Student: The target is UPF0319 protein VV0948 from Vibrio vulnificus. Its site combines strands, loops and short helical stretches, and the binder is a 66-residue minibinder with two helices.

Target: ANLTLQKEITPQIVNGEGVTLQEVHNGNRIELKPGHNQIAVTIGQIVFEDGKRRKFDSQPLLLEFVAKPEQALTLEYGKFRTIDDAKKFENNPTVHLTDAQGNPVAFTMVQLYKGGLQGFRDYEREVADYNAQKAQKADSAPLVNHDPKAMDLKTAFKEMTRQEQQAFMQWAMQNLK

Starting binder: QRRLVERLAERFEELFDRMDIAFREYEDEDDENYEASRQFLLYFRFAKRDFMKIFRFLMEYLERQQ

In silico complex, binder last:
Amino acid sequence: ANLTLQKEITPQIVNGEGVTLQEVHNGNRIELKPGHNQIAVTIGQIVFEDGKRRKFDSQPLLLEFVAKPEQALTLEYGKFRTIDDAKKFENNPTVHLTDAQGNPVAFTMVQLYKGGLQGFRDYEREVADYNAQKAQKADSAPLVNHDPKAMDLKTAFKEMTRQEQQAFMQWAMQNLK
Amino acid sequence: QRRLVERLAERFEELFDRMDIAFREYEDEDDENYEASRQFLLYFRFAKRDFMKIFRFLMEYLERQQ
């Protein structure tokens, strides 16, 4: 599988390891494994503040998704113009993952927010810390938040409508350990 | 001397950001320039990342000497 990235999107981490320049093909494509992938990207674009050009760099966005063997995926976002738009993006980042036919591909996303000098950040460590924290939260799992009547999740899932099943799977993707 | 390392890191990051802005002002008014611009921008961003690691390693070294 492979992922093609919009020009403004920089791949930082793939499956826990920092991306090297040699791993980015044709300036915009990285290789992915079949199955589960976790990637961290940043978005850098020029915006306007009070008539002056400013560089906006996003916080890292950590995406998780399943890739089919030999699948060609594309990651894109809607460019914006002003610093106010950049602040809105930072408060609610939105990206689009699509297959070769232009169909949306399901993914989860979290933003790894950290203030201060961005050049001092160690994204590999931040992703590792996120994964460790997520594993701890999975041990106190959302199942504790369900009705204690001990509902069988398999049975409950089968009784859902298709739309409910799709919504549950999206939530489940975001909450995987 | 940690303050010196932090100040230098800030200055270099500002320099790299100004270079990025300047590069993008000449970015691609046609398809040939767009492709070259994209590849060069990626090289530049990775070079910035790798260069800034020097300051992070220096800070870690100084912390160990304390």
């Amino acid at each position: 599988a492979n992922l093609t990235l919009q020009k403004e999107i920089t791949p930082q981490i793939v499956n826990g390891e920092g991306v090297t320049l040699q791993e980015v093909h044709n300036g915009n494509r990285i290789e992915l494994k079949p199955g589960h992938n976790q990637i961290a990207v940043t978005i850098g674009q020029i915006v306007f503040e009070d008539g002056k050009r400013r560089k906006f760099d996003s916080q890292p966005l950590l995406l998780e998704f399943v890739a089919k063997p030999e699948q060609a995926l594309t990651l894109e976002y809607g460019k914006f113009r002003t610093i106010d738009d950049a602040k809105k993006f930072e408060n609610n980042p939105t990206v689009h993952l699509t297959d070769a036919q232009g169909n949306p591909v399901a993914f989860t996303m979290v933003q790894l927010y950290k203030g201060g000098l961005q050049g001092f950040r160690d994204y590999e460590r931040e992703v590792a810390d996120y994964n460790a924290q997520k594993a701890q939260k999975a041990d106190s799992a959302p199942l504790v938040n369900h009705d204690p009547k001990a509902m069988d999740l398999k049975t409950a899932f089968k009784e859902m409508t298709r739309q409910e099943q799709q919504a549950f799977m999206q939530w489940a993707m975001q909450n995987l350990k | 001397q940690r303050r010196l390392v932090e100040r230098l890191a800030e200055r270099f990051e500002e320099l790299f950001d100004r270079m990025d802005i300047a590069f993008r002002e000449y970015e691609d008014e046609d398809d040939e320039n767009y492709e070259a611009s994209r590849q060069f921008l990626l090289y530049f961003r990775f070079a910035k990342r790798d260069f800034m690691k020097i300051f992070r390693f220096l800070m870690e070294y100084l912390e160990r000497q304390q």

Tutor: These binders have not been made or tested; all structures and binding effects are predictions. Each variant is compared with the parent sequence, the best design so far.

Student: True or false: F55V/R56K changes binding very little.

Tutor: True, as predicted. Both positions still touch target Phe120. Binder Lys56 loses the contact with target Asp122 and hydrogen-bonds to the backbone of Phe120 instead of Arg121, apparently an even trade. The parent sequence stays.

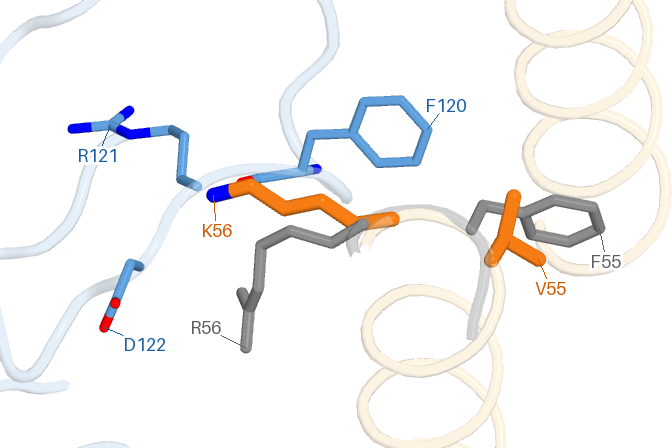
F55V/R56K near target Phe120, Arg121 and Asp122, with old side chains gray, new ones orange and target residues blue. The close-ups each come from a single predicted structure, whose polar contacts are dashed; the discussion ignores those that don't recur across predictions.

Student: Should I expect E13S/E25Q/F46H to boost binding?

Tutor: No, expect a decline. In the parent sequence, Glu13 hydrogen-bonds to target Gly119's backbone, Glu25 pairs with target Arg53, and Phe46 lies against target Thr10, Val19, Thr20, Leu21 and Val24. The variant cannot be placed reliably, so its contacts are unknown and no single edit can be blamed. All are dropped.

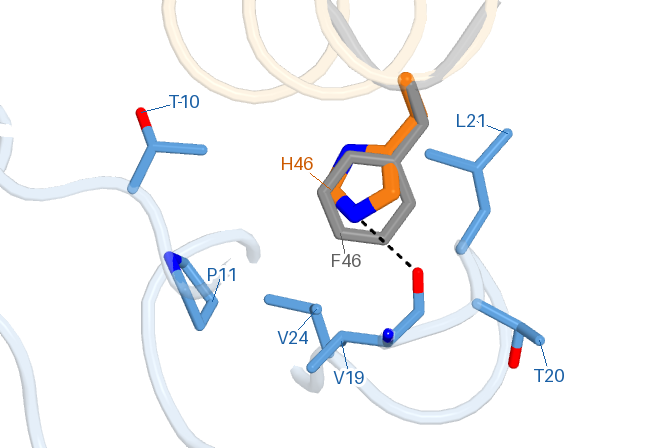
F46H, with the old binder overlaid on the new pose, near target Thr10, Val19, Leu21 and Val24.

Student: Quick question: does L42Q make it bind better?

Tutor: No, predicted binding stays about the same. Binder Gln42 gives up leucine's contacts with target Leu21 and Val24 but hydrogen-bonds to the backbones of Ile9 and Gly27, which may compensate. The binder keeps Leu42.

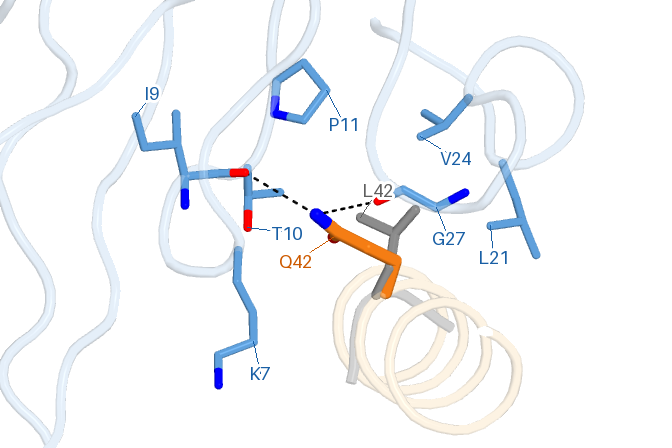
L42Q among target Ile9, Leu21, Val24 and Gly27.

Student: I only have budget for improvements. Does E6Y/D20E qualify?

Tutor: It qualifies; predicted binding goes up, and both edits carry forward. Binder Tyr6 covers target Leu117 as well as Phe120, and a ring plausibly suits that hydrophobic pair better than glutamate does. Binder Glu20 preserves the salt bridge to target Lys55. Either edit could be responsible.

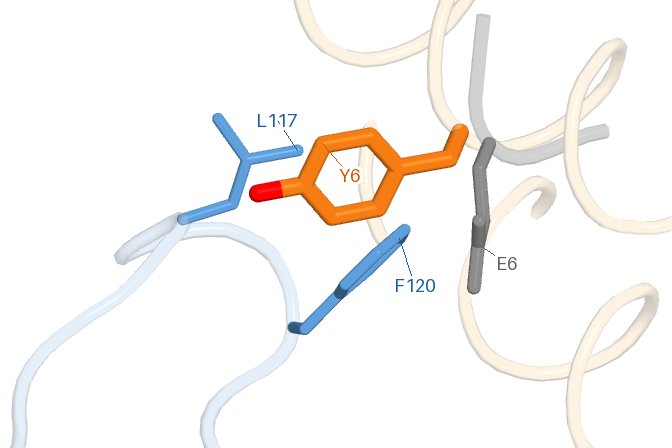
E6Y beside target Leu117 and Phe120.

Student: If L42W/F55L were made, would binding suffer?

Tutor: Yes, it is predicted to suffer, so neither is kept. Binder Trp42 leaves target Leu21 and Val24 for Thr10 and Pro11, while binder Leu55 still meets target Phe120. Salt bridges to target Glu8 and Arg53 disappear. The bulky indole may shift the binder, though its effect isn't isolated.

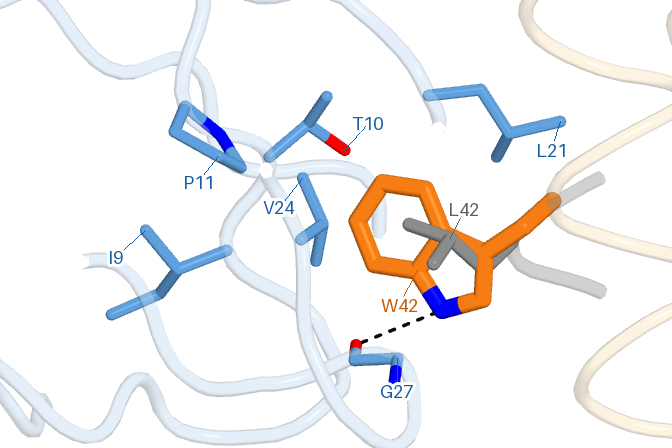
L42W among target Thr10, Pro11, Leu21, Val24 and Gly27.

Student: True or false: R38L/M59H makes little difference.

Tutor: False; modelled binding improves, giving a new parent sequence. Binder Arg38 only grazes the target, whereas Leu38 rests against its Lys7, Gly27 and Asn28. Removing a positive charge near that lysine may help. Binder His59 touches target Phe120 as methionine does, and could also contribute.

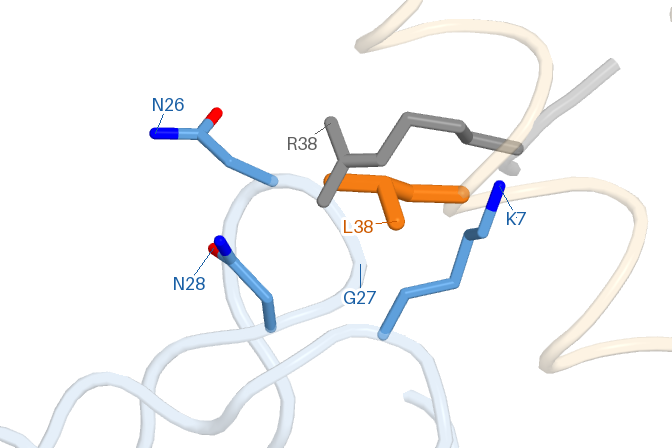
R38L near target Lys7, Asn26, Gly27 and Asn28.

Student: Should I expect a boost from A22L?

Tutor: No, expect no change. Neither alanine nor leucine at this first-helix position makes lasting contact with the target, so the extra bulk seems to have nothing to grip. The binder keeps Ala22.

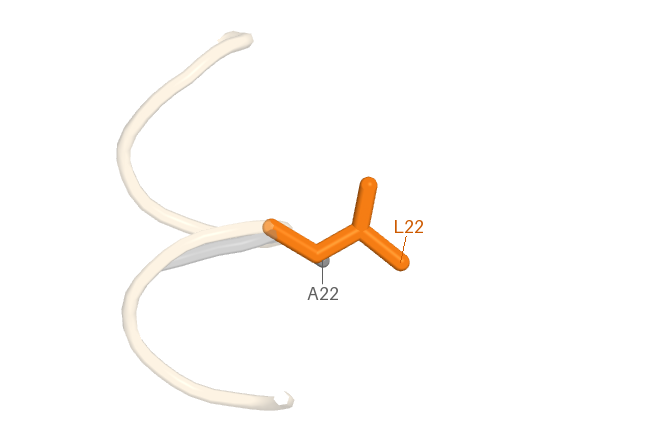
A22L, with no target residue close enough to be drawn.

Student: Does Q39R make it bind better?

Tutor: No, computed binding is about level. Binder Arg39 settles against target Asn26 and Gly27, which glutamine only brushes, but binder Leu38 loses its hold on target Gly27 and Asn28. These shifts may cancel, and the edit is left out.

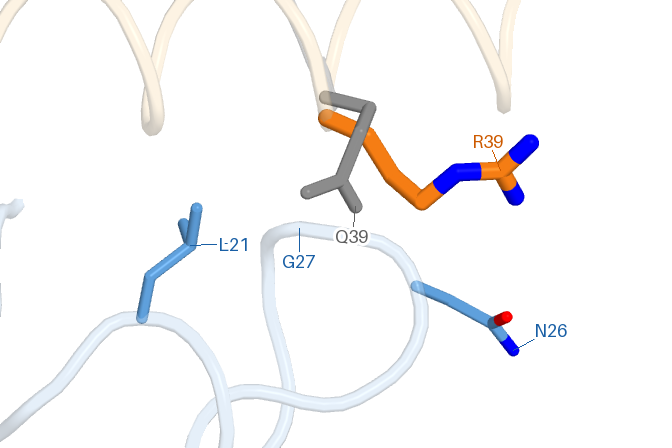
Q39R near target Leu21, Asn26 and Gly27.

Student: Does R2A/A9G/L42M earn a place in my budget?

Tutor: It does; predicted binding rises, and all three carry forward. Binder Met42 retains target Val24 and Gly27 and exchanges Leu21 for Pro11, perhaps helped by its flexibility. Binder Gly9 loses most of alanine's contact with target Phe120, while binder Met52 now reaches that ring. Position 2 has no stable contact either way. The credit can't be divided.

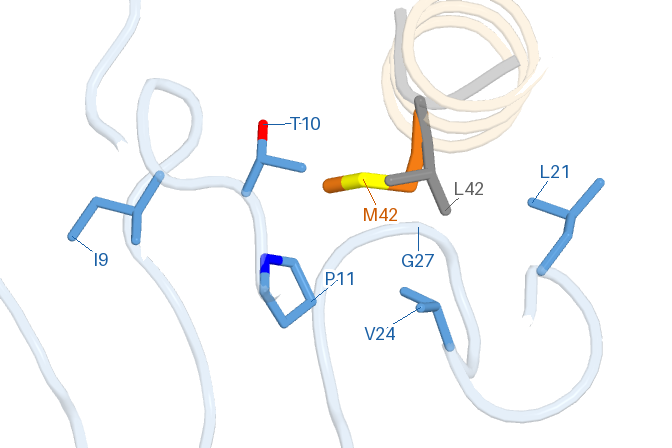
L42M among target Pro11, Leu21, Val24 and Gly27.

Student: Would binding suffer with R49V/F55M?

Tutor: No, it is expected to hold steady. Binder Val49 loses arginine's hydrogen bond to target Val19's backbone and merely skims Gln12, while binder Met55 stays on target Phe120. That bond may be dispensable. The parent sequence is unchanged.

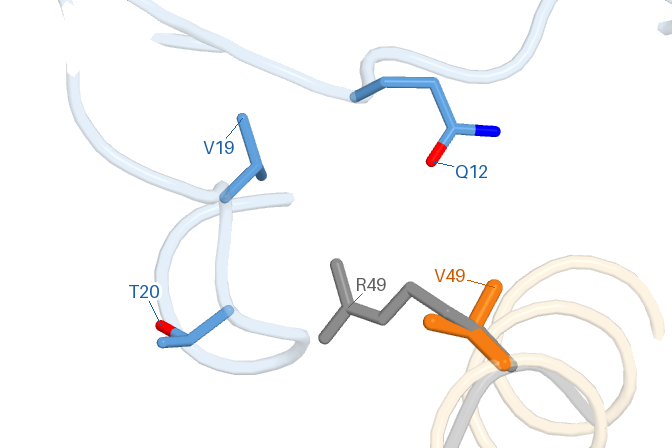
R49V near target Gln12, Val19 and Thr20.

Student: True or false: E27I leaves binding where it is.

Tutor: False, though predicted binding improves only slightly. This binder loop position loses its salt bridge to target Lys7, and isoleucine hardly reaches that lysine. The contacts don't explain the gain, but Ile27 joins the parent sequence.

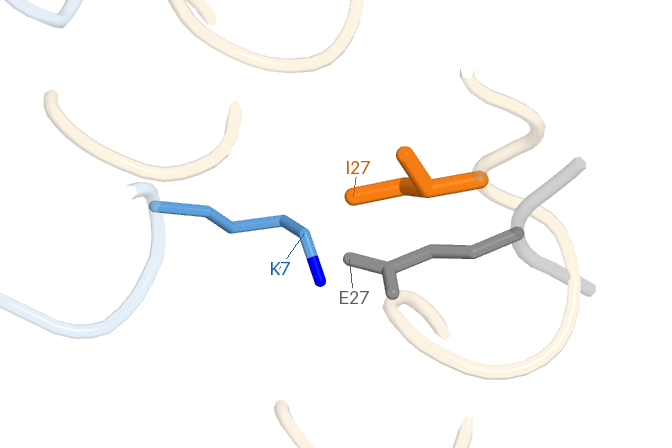
E27I beside target Lys7.

Student: Should I expect M42F/F55L to strengthen binding?

Tutor: No, a decline is predicted, and both are set aside. Binder Phe42 touches target Pro11, Leu21, Val24 and Gly27 but loses Thr10, and binder Gln39 comes away from target Asn26 and Gly27. Binder Leu55 still meets target Phe120. A rigid ring may fit poorly at 42, although both aromatic variants also contain F55L.

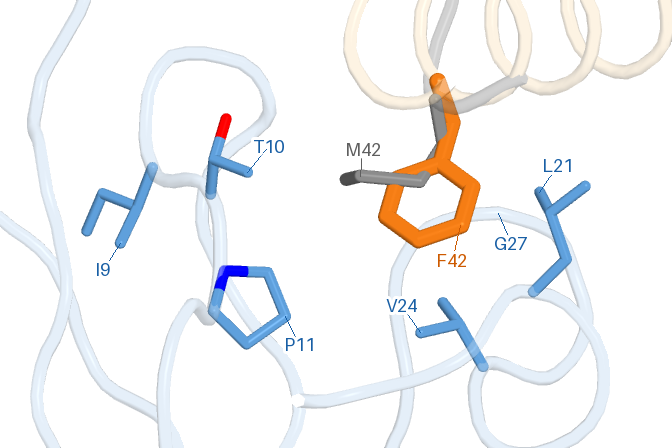
M42F among target Thr10, Pro11, Leu21, Val24 and Gly27.

Student: Quick question: does E20Y/H59K improve binding?

Tutor: No, it binds worse in the prediction, so the parent sequence stays. Binder Tyr20 lies against target Ile46 and Lys55 but cannot replace glutamate's salt bridge, and binder Arg24 loses its bonds to target Glu8 and Gly44. Binder Lys59 keeps touching target Phe120, bringing a charge to a hydrophobic patch. Either edit might hurt.

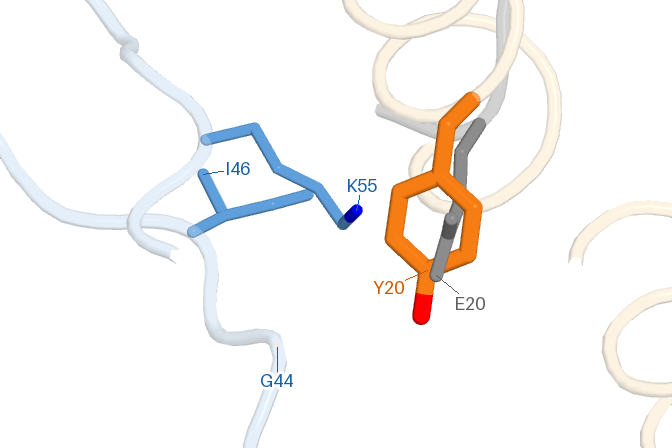
E20Y near target Gly44, Ile46 and Lys55.

Student: On my improvements-only budget, does I27V qualify?

Tutor: It doesn't; computed binding is flat. Binder Val27 makes fuller contact with target Lys7 than isoleucine does, which suggests that this contact matters little. The binder keeps Ile27.

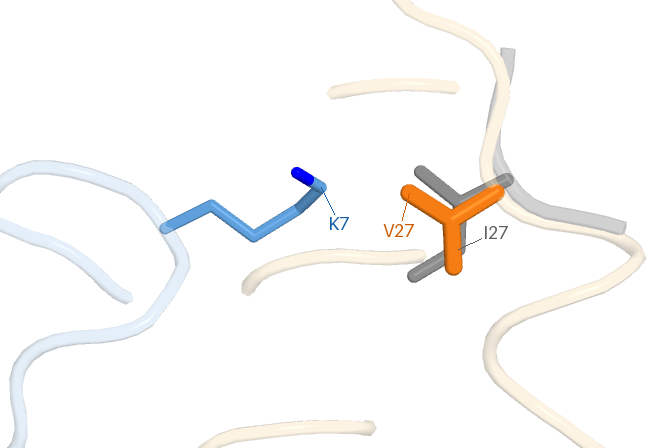
I27V beside target Lys7.

Student: If R24L/Y34D were made, would binding suffer?

Tutor: No, it is predicted to hold, and neither edit is adopted. Binder Leu24 stays against target Ile46 but loses the salt bridge to Glu8 and the hydrogen bond to Gly44's backbone. It also removes a like charge near target Lys7, which now pairs with binder Asp28, possibly offsetting the losses. Position 34 goes from a glancing contact to no steady one.

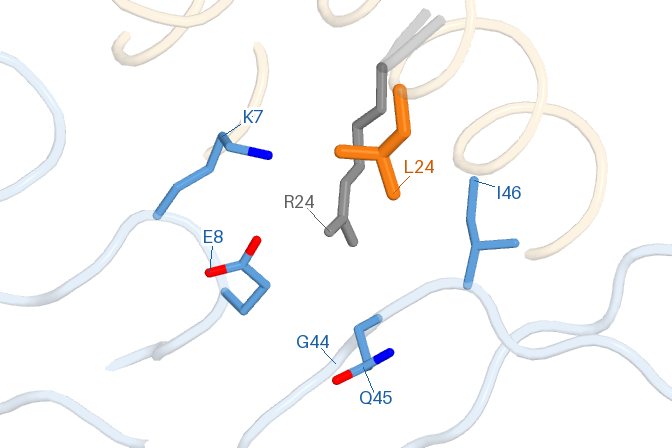
R24L near target Lys7, Glu8, Gly44 and Ile46.

Student: True or false: Y43M/F55L changes binding very little.

Tutor: False; predicted binding improves, and both are kept. Binder Met43 touches target Leu21 and binder Leu55 touches target Phe120, just as the rings they replace do, so the contacts offer no clear reason. Since F55L appears in an improvement here, the rings at 42 become the likelier cause of those earlier declines.

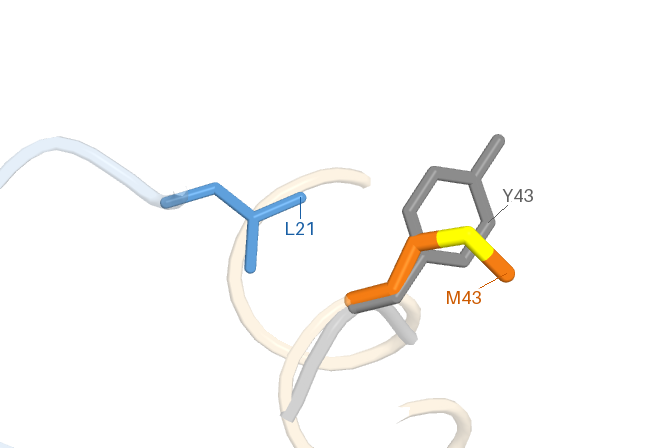
Y43M beside target Leu21.

Student: Which design is best overall?

Tutor: That last variant, carrying R2A/E6Y/A9G/D20E/E27I/R38L/L42M/Y43M/F55L/M59H. It is predicted to bind far better than the start, with a confidently modelled interface.

Final binder: QARLVYRLGERFEELFDRMEIAFREYIDEDDENYEASLQFLMMFRFAKRDFMKILRFLHEYLERQQ

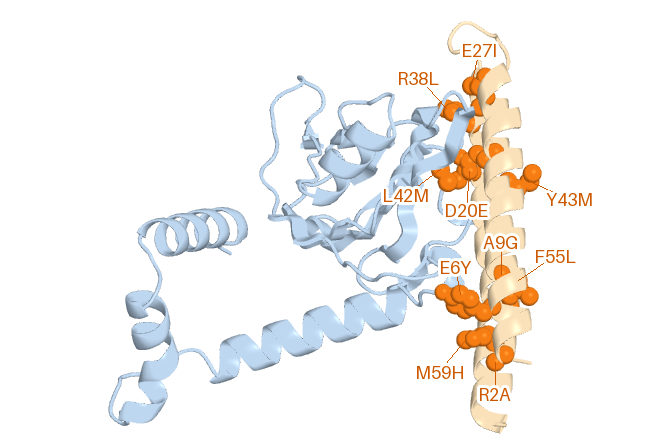
The final complex, with the target pale blue, the binder pale orange and side chains that differ from the start as orange spheres.

Student: So what does this target want from a binder?

Tutor: The predictions favor covering two hydrophobic patches. Around target Leu117 and Phe120, the binder places Tyr6, Met52, Leu55 and His59, and position 55 seems to accept several nonpolar side chains. Around target Leu21 and Val24, it places Phe46 and the flexible Met42 and Met43, with uncharged Leu38 nearby against target Lys7.

They also favor acids facing the target's basic strand: binder Asp17 and Glu20 pair with target Lys55, and binder Glu25 with target Arg53, while binder Ile21 covers target Ile46. The edits tried at binder positions 22, 24, 34, 39 and 49 make little difference.

Most edits come in groups, so the cautions are inferences: avoid large aromatic rings at 42, losing the acid at 20 while adding lysine at 59, and replacing binder Glu13, Glu25 and Phe46 together.